The target was the chaperone NapD from an unclassified Thalassotalea, possibly a single domain of the protein. The site lay mostly along its β-strands, and the binder was a 122-residue nanobody.

Target sequence: MSETQEYHIASFISQIDVSQKDAAMQSIADTPGAEIHASNEQGKVVFTLEADNQGVIGQRADQLKLAPGMLTLAPVYHQYIEE

Starting nanobody: QVQLVESGGGSVQPGGSLRLSCVVSGYNFRIIYTGWFRQVPGKGLEWVSGIMSKSGRTYYADSVKGRFTISQDNAKNTVYLQMNSLKPEDTAMYYCAALVILLEDLSIADYWGKGTQVTVSS

Folding the sequences together gives this model.
Amino acid sequence: MSETQEYHIASFISQIDVSQKDAAMQSIADTPGAEIHASNEQGKVVFTLEADNQGVIGQRADQLKLAPGMLTLAPVYHQYIEE
Amino acid sequence: QVQLVESGGGSVQPGGSLRLSCVVSGYNFRIIYTGWFRQVPGKGLEWVSGIMSKSGRTYYADSVKGRFTISQDNAKNTVYLQMNSLKPEDTAMYYCAALVILLEDLSIADYWGKGTQVTVSS
Repeated sequence: MSETQEYHIASFISQIDVSQKDAAMQSIADTPGAEIHASNEQGKVVFTLEADNQGVIGQRADQLKLAPGMLTLAPVYHQYIEE
Repeated sequence: QVQLVESGGGSVQPGGSLRLSCVVSGYNFRIIYTGWFRQVPGKGLEWVSGIMSKSGRTYYADSVKGRFTISQDNAKNTVYLQMNSLKPEDTAMYYCAALVILLEDLSIADYWGKGTQVTVSS
């Protein structure tokens, strides 16, 4: 009998300070489980965080809220993905 | 807008195989994730499998692990579910769903297909 395992994927939209784009994008890219999917010239960035634990996703999102150039960071609610 | 169309459902005997397809079409979008879900009448929706479009990372529910394989052809915006060693308990309506970025404004939305029936019986 296999044990149930949960994988957590959360999507985020952030607005970054364009003058600090390199630092903000690097902070996202350096975050374990992060993947950048899209961005625009106005500093809107779409990325996901994946982790085995919802608390880890929350901790990493909280750290990113404080990153240089991160103006806003909001989760996007969608159909929950379980593994 | 974005549309998902499933195909490949049908009736098979236990131990048989089916291959489901999910084609995503539309304008100015990017897929983050595509998943397969199934529903038996009188029960809730059950997640079956998923694939992250960019990384190619795949995930499976324990009930199908080792029997089902999800794959993608990103050039065609198509995701497949190869279902082997089918059992009567796999009988369900199968839906694909995609988490999509609309590139005009970078909004995120879920889109669902209408479903394709899979029936496993003698």

All structures and effects described here were computed, and none was confirmed by experiment. Numbering runs sequentially along each chain and follows no antibody scheme. Every change was made in the nanobody, and the residues given as its contacts belong to NapD.

The first mutant combined R30L in CDR1 with D110R in CDR3. Arg30 had hydrogen-bonded to the backbone of the target's His37, while Asp110 had no stable partner. Predicted affinity rose, and both changes were kept. Leu30 only grazed His37, but Arg110 lay against the target's Tyr77 and hydrogen-bonded to Gln79. The longer side chain probably reached a strand that aspartate could not, though the gain belonged to the pair.

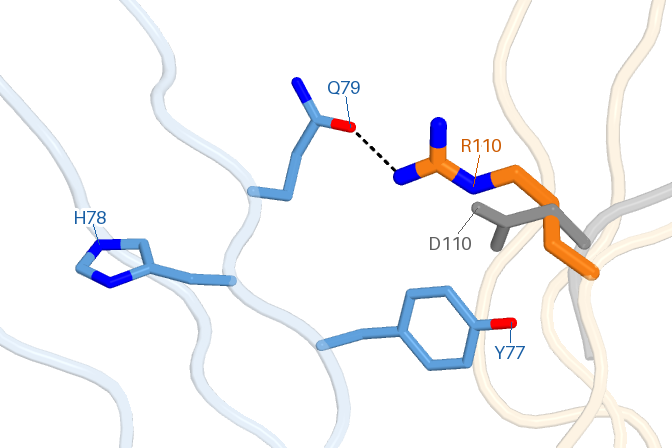
D110R beside the target's Tyr77, His78 and Gln79, with the old side chain in gray, the new one in orange and target residues in blue. Dashes in these pictures mark polar contacts in a single prediction; a bond that most other predictions lack is treated as absent in the text.

Y33K and L106I came next. In CDR1, Tyr33 had rested on the target's Ile9 and Gln79, and in CDR3, Leu106 had covered Ser39, Asn40 and Lys44. The calculation disfavored this mutant. Ile106 kept those neighbors and added a backbone hydrogen bond to Lys44, whereas Lys33 merely brushed the target's Tyr80. Losing the aromatic cover over Ile9 was a plausible cost.

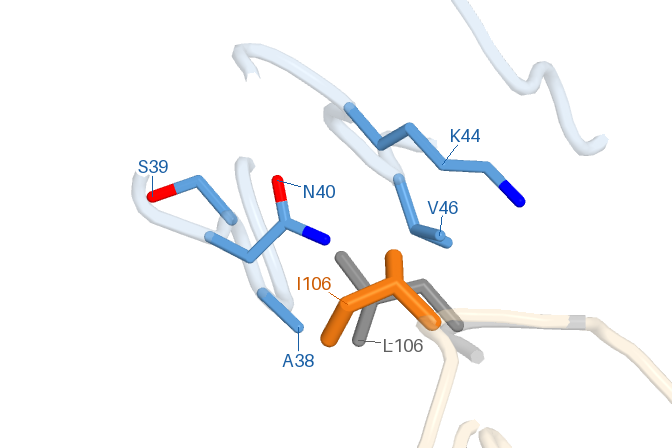
L106I with the target's Ser39, Asn40 and Lys44.

Another mutant introduced two aromatic rings, I32Y and I108F. Ile32 of CDR1 had touched the target's His37, and Ile108 of CDR3 had sat among Ile13, Val46, Val76 and Tyr77. Predicted affinity fell sharply. Tyr32 kept His37, reached Thr48 and hydrogen-bonded to Ser11. Phe108 stayed on both valines but traded Ile13 and Tyr77 for Ser11 and Phe12, suggesting that a rigid ring fitted this hydrophobic patch poorly.

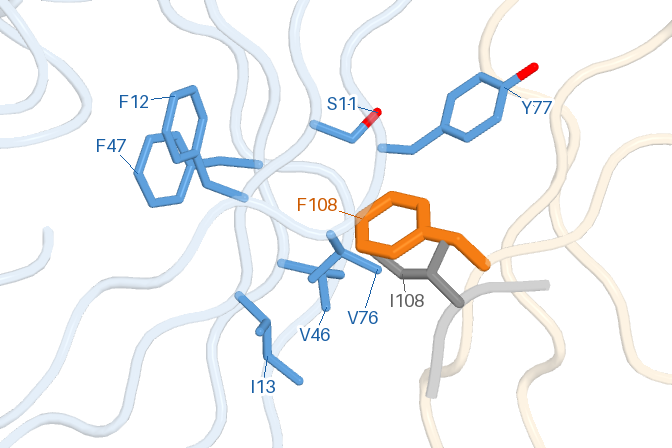
I108F among the target's Ser11, Phe12, Ile13, Val46, Val76 and Tyr77.

Y59L was paired with I101T. Tyr59 of CDR2 had contacted the target's Tyr7 and Ile81 and hydrogen-bonded to Glu50, while Ile101 of CDR3 had touched His37 and Val46. This mutant was expected to be a stronger binder and became the best design so far. Leu59 retained Tyr7 and Ile81 without the hydrogen bond, and Thr101 retained Val46 alone. The nanobody's Arg57 now leaned on Tyr7 and hydrogen-bonded to it, perhaps using room freed by the smaller leucine.

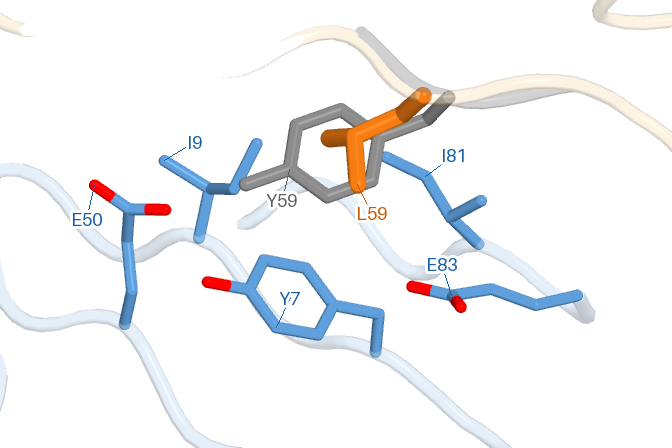
Y59L near the target's Tyr7, Glu50 and Ile81.

L99F and D105S both altered CDR3, where Leu99 had lain against the target's Tyr77 and the backbone of Asp105 had hydrogen-bonded to Lys44. The pair was strongly disfavored by the calculation. Both contacts survived, although the nanobody's Ser55 lost its backbone hydrogen bond to the target's Glu35. Removing a negative charge near Lys44 may have hurt, but the contacts did little to explain so large a drop.

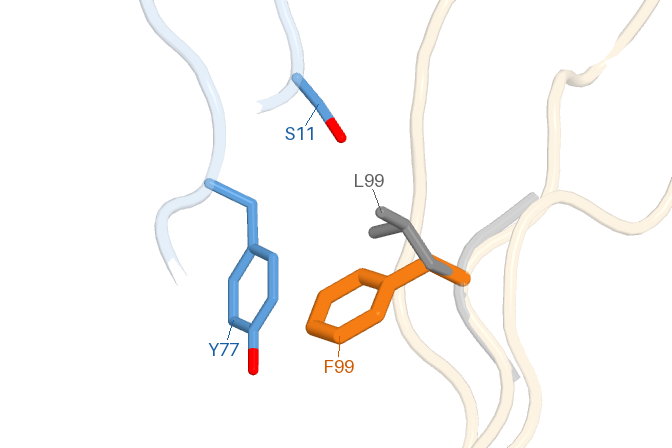
L99F with the target's Ser11 and Tyr77.

L99F was then combined with E104D, again replacing the leucine beside the target's Tyr77, along with a CDR3 glutamate that had no lasting contact. Predicted affinity fell. Phe99 touched Tyr77 and Gln79, and Asp104 remained unengaged. Phenylalanine had now appeared in two disfavored mutants, which cast doubt on it, though the contacts showed no clear fault.

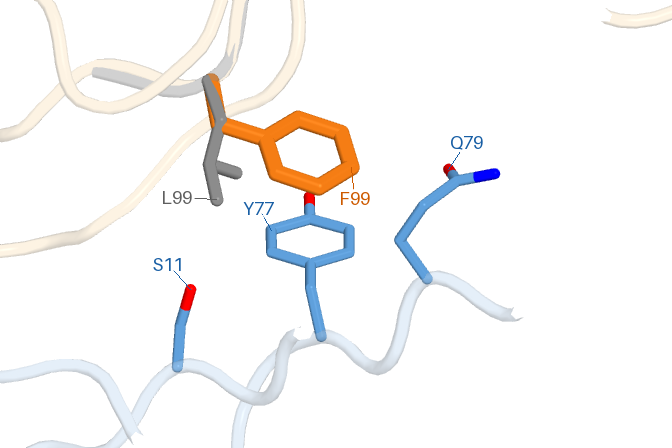
L99F with the target's Ser11, Tyr77 and Gln79.

In the mutant carrying S55D and T101S, the old Ser55 of CDR2 had made a backbone hydrogen bond to the target's Glu35, and Thr101 had rested on Val46. A much weaker binder was expected. Asp55 put a negative charge near Glu35, and the nanobody's Asp62 also came close to the target's Glu83. Ser101, lacking threonine's methyl group, only skimmed Ala38 and Val46. Charge repulsion and looser packing could both have contributed.

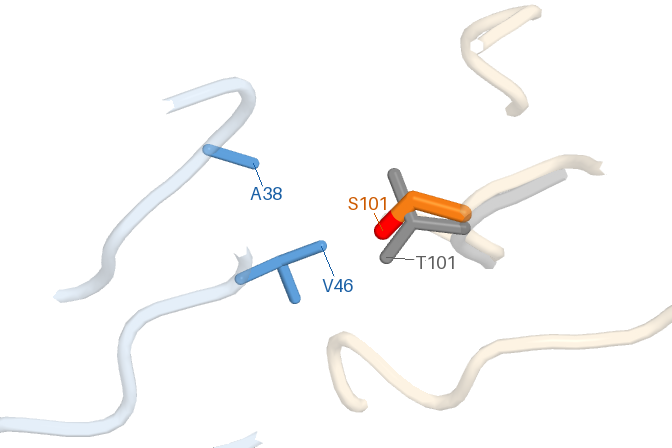
T101S beside the target's Ala38 and Val46.

I32P and L99A replaced the side chains that had met the target's His37 and Tyr77, respectively. The calculation disfavored them heavily. The nanobody could not be placed reliably, so there were no new contacts to read. Proline may have distorted CDR1, and alanine offered little surface to Tyr77.

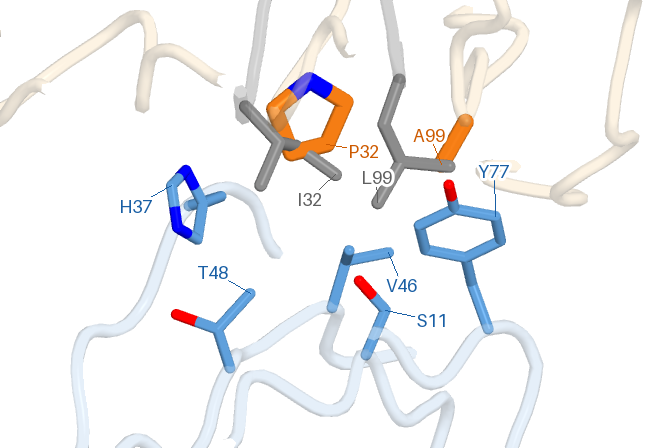
I32P and L99A with target residues including His37 and Tyr77.

L99W and A109W put two tryptophans into CDR3. Leu99 had leaned on the target's Tyr77, which Ala109 had only grazed. Predicted affinity rose greatly, making this the best design so far. Trp99 spread across the target's Ile9, Ser11, Tyr77, His78 and Gln79, while Trp109 remained at the fringe of Tyr77. The nanobody's Tyr33 and Trp47 gained contact with Gln79, and Leu59 with Ile9. The broad indole at 99 seemed the likelier cause, bridging strands as leucine and phenylalanine had not, although neither change was tested alone.

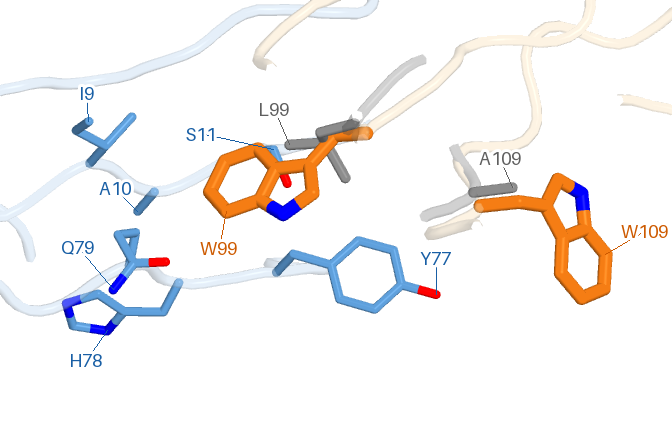
L99W and A109W with the target's Ile9, Ser11, Tyr77, His78 and Gln79.

From this design came I108L with R110E. Ile108 had contacted the target's Ile13, Val46, Val76 and Tyr77, and Arg110 had lain on Tyr77 and hydrogen-bonded to it through the backbone. Predicted affinity was essentially unchanged, and the changes were not kept. Leu108 held all but Val46, which the nanobody's Thr101 also lost, while its Tyr33 gained a hydrogen bond to Gln79. Glu110 reproduced the arginine's contacts, suggesting that backbone and side-chain reach mattered more there than charge.

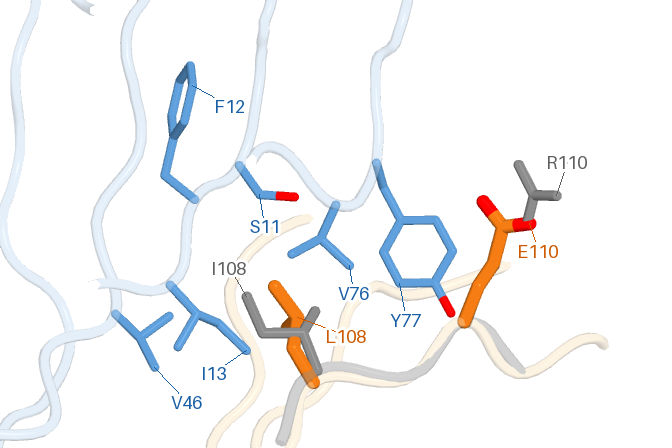
I108L and R110E near the target's Ile13, Val46, Val76 and Tyr77.

W99Y was tried with L106Q. Trp99 had spanned the target's Ile9, Ser11 and Tyr77 through Gln79, and Leu106 had covered Ala38 through Asn40, Lys44 and Val46. The mutant was expected to be a far weaker binder. No dependable arrangement of the complex emerged. A smaller ring and a polar amide may each have weakened a major hydrophobic contact.

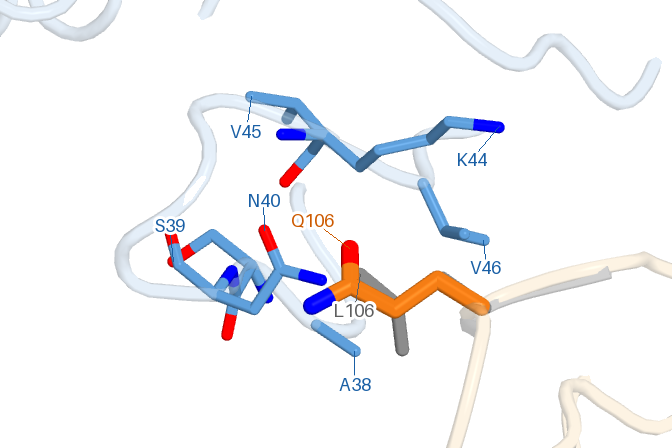
L106Q with the target's Ala38, Ser39, Asn40, Lys44 and Val46, the mutant laid onto the earlier design's pose.

L30Y and I108R changed a leucine at the edge of the target's His37 and the isoleucine set among Ile13, Val46, Val76 and Tyr77. Predicted affinity dropped steeply, and the binding position became uncertain. Forcing a charged arginine onto that nonpolar patch was the more obvious suspect, though Tyr30 could not be excluded.

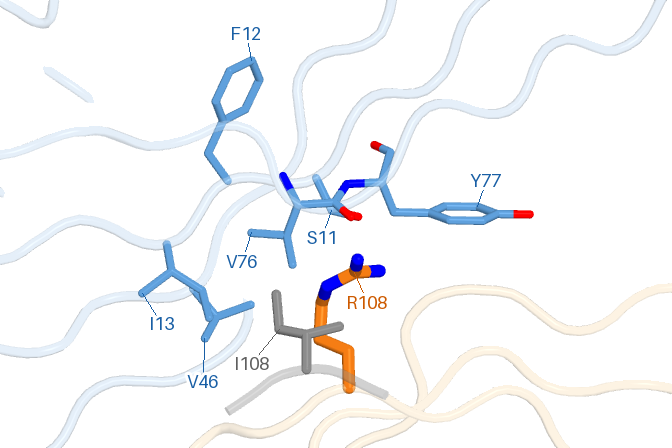
I108R among the target's Ile13, Val46, Val76 and Tyr77.

L59D accompanied S107Q. Leu59 had nestled against the target's Tyr7, Ile9 and Ile81, while Ser107 of CDR3 had scarcely reached Ile13. This combination was strongly disfavored by the calculation. The nanobody shifted, with Asp59 touching and hydrogen-bonding to the target's His8, and Gln107 brushing Ile13 and Lys44. The nanobody's Tyr33, Trp47 and Ser55 lost Gln79, Ile81 and Glu35, respectively. A carboxylate was probably ill suited to the hydrophobic surface that both tyrosine and leucine had covered.

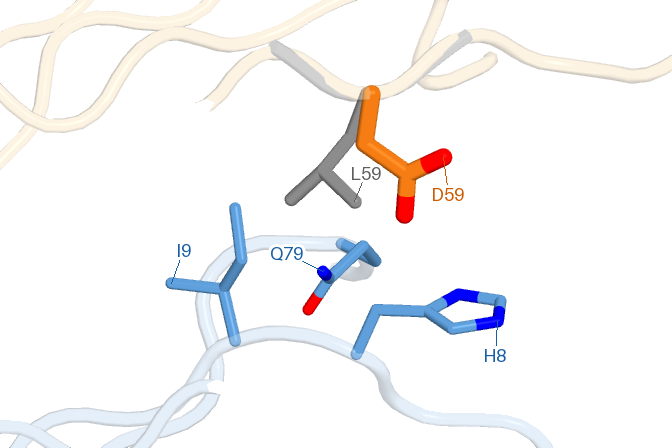
L59D with the target's His8, Ile9 and Gln79, the old binder laid onto the new pose.

L103Q and L106W were both in CDR3. Leu103 had no persistent partner, and Leu106 had lain across the target's Ala38 through Asn40, Lys44 and Val46. The expectation was a weaker binder. Gln103 stayed free, while Trp106 kept all of leucine's neighbors and hydrogen-bonded to the backbone of Ser39. The contacts did not account for the decline.

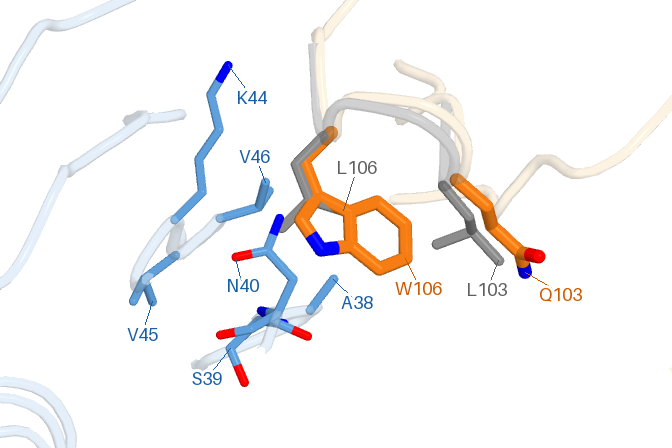
L106W and L103Q with the target's Ala38, Ser39, Asn40, Lys44 and Val46.

K54H was made together with L103V. Lys54 of CDR2 had run alongside the target's Glu35 and hydrogen-bonded to the backbone of Ile36, whereas Leu103 had been unengaged. Predicted affinity fell a long way, and the modelled complex was too uncertain to interpret. Histidine, shorter and mostly neutral, may have been a poor substitute for lysine beside an acidic residue.

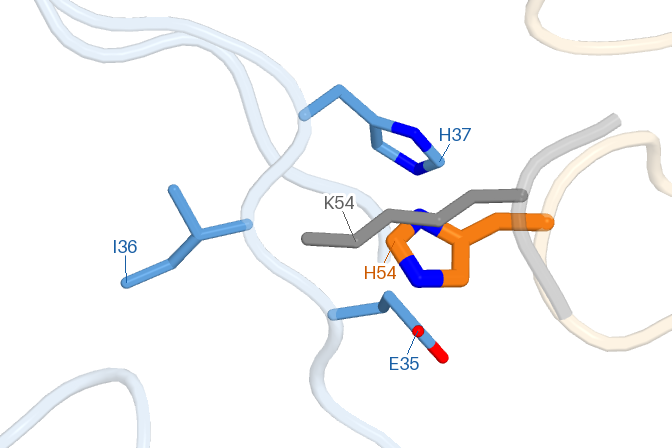
K54H beside the target's Glu35, Ile36 and His37.

S55N and L106A changed the serine whose backbone had bonded to the target's Glu35 and the leucine covering Ala38 through Asn40, Lys44 and Val46. The calculation disfavored this mutant by a wide margin. The nanobody moved, Asn55 hydrogen-bonded to the target's Glu50 instead, and Ala106 fell short of Val46. The nanobody's Lys54 gained a salt bridge to Glu35, but its Tyr33 lost Ile9 and Gln79 and its Trp47 lost Ile81. Either change could have unsettled the fit.

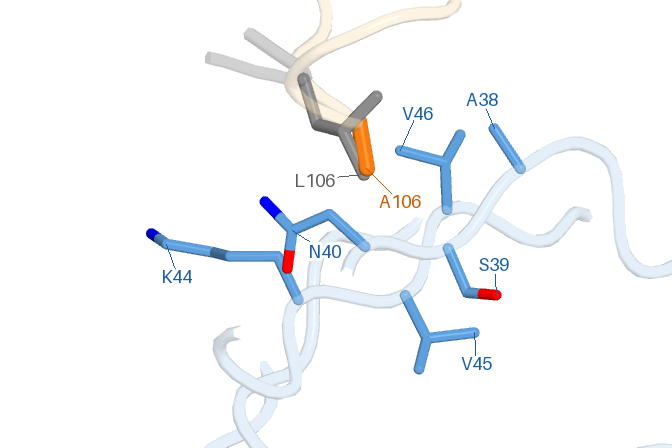
L106A with the target's Ala38, Ser39, Asn40, Lys44 and Val46.

The best design overall carried R30L, Y59L, L99W, I101T, A109W and D110R. Its interface was modelled with confidence, and it was expected to be a far stronger binder than the starting nanobody.

Final nanobody: QVQLVESGGGSVQPGGSLRLSCVVSGYNFLIIYTGWFRQVPGKGLEWVSGIMSKSGRTLYADSVKGRFTISQDNAKNTVYLQMNSLKPEDTAMYYCAAWVTLLEDLSIWRYWGKGTQVTVSS

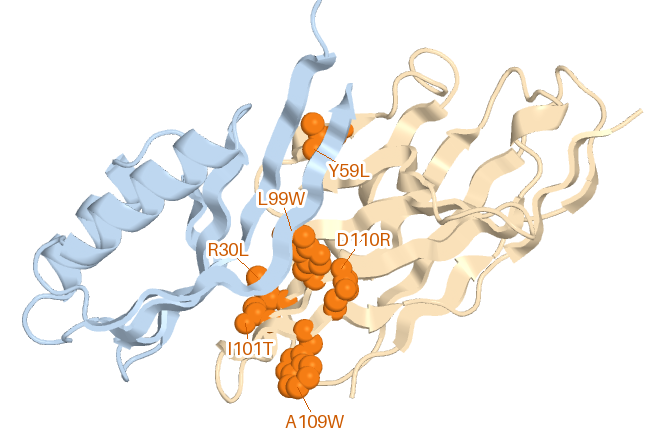
The whole final complex, with the target in pale blue, the binder in pale orange and the side chains that differ from the start as orange spheres.

Since changes always came in pairs, preferences at single positions remained inferences. The predictions favored broad hydrophobic cover of NapD's strands, centered on tryptophan at nanobody position 99, over the target's Ile9, Ser11 and Tyr77 through Gln79, with Tyr33 alongside. They favored leucine at 59 for the target's Tyr7, Ile9 and Ile81, isoleucine or leucine at 108 for Ile13 and Val76, and leucine at 106 for Ala38 through Asn40, Lys44 and Val46. Isoleucine at 32 suited the target's His37, and threonine at 101 suited Val46. Position 110 accepted a long side chain of either charge against Tyr77.

At the acidic edge formed by the target's Glu35 and Glu50, the favored designs kept the nanobody's Lys54, Ser55 and Arg57. The predictions argued against charged residues at nanobody positions 33, 59 and 108, an acid near the target's Glu35, smaller side chains in place of Trp99 or Thr101, and each replacement tried for Ile32 or Leu106. Extra bulk and new hydrogen bonds did not reliably raise predicted affinity, as mutants with Tyr32, Phe108 or Trp106 all fared worse than their parents.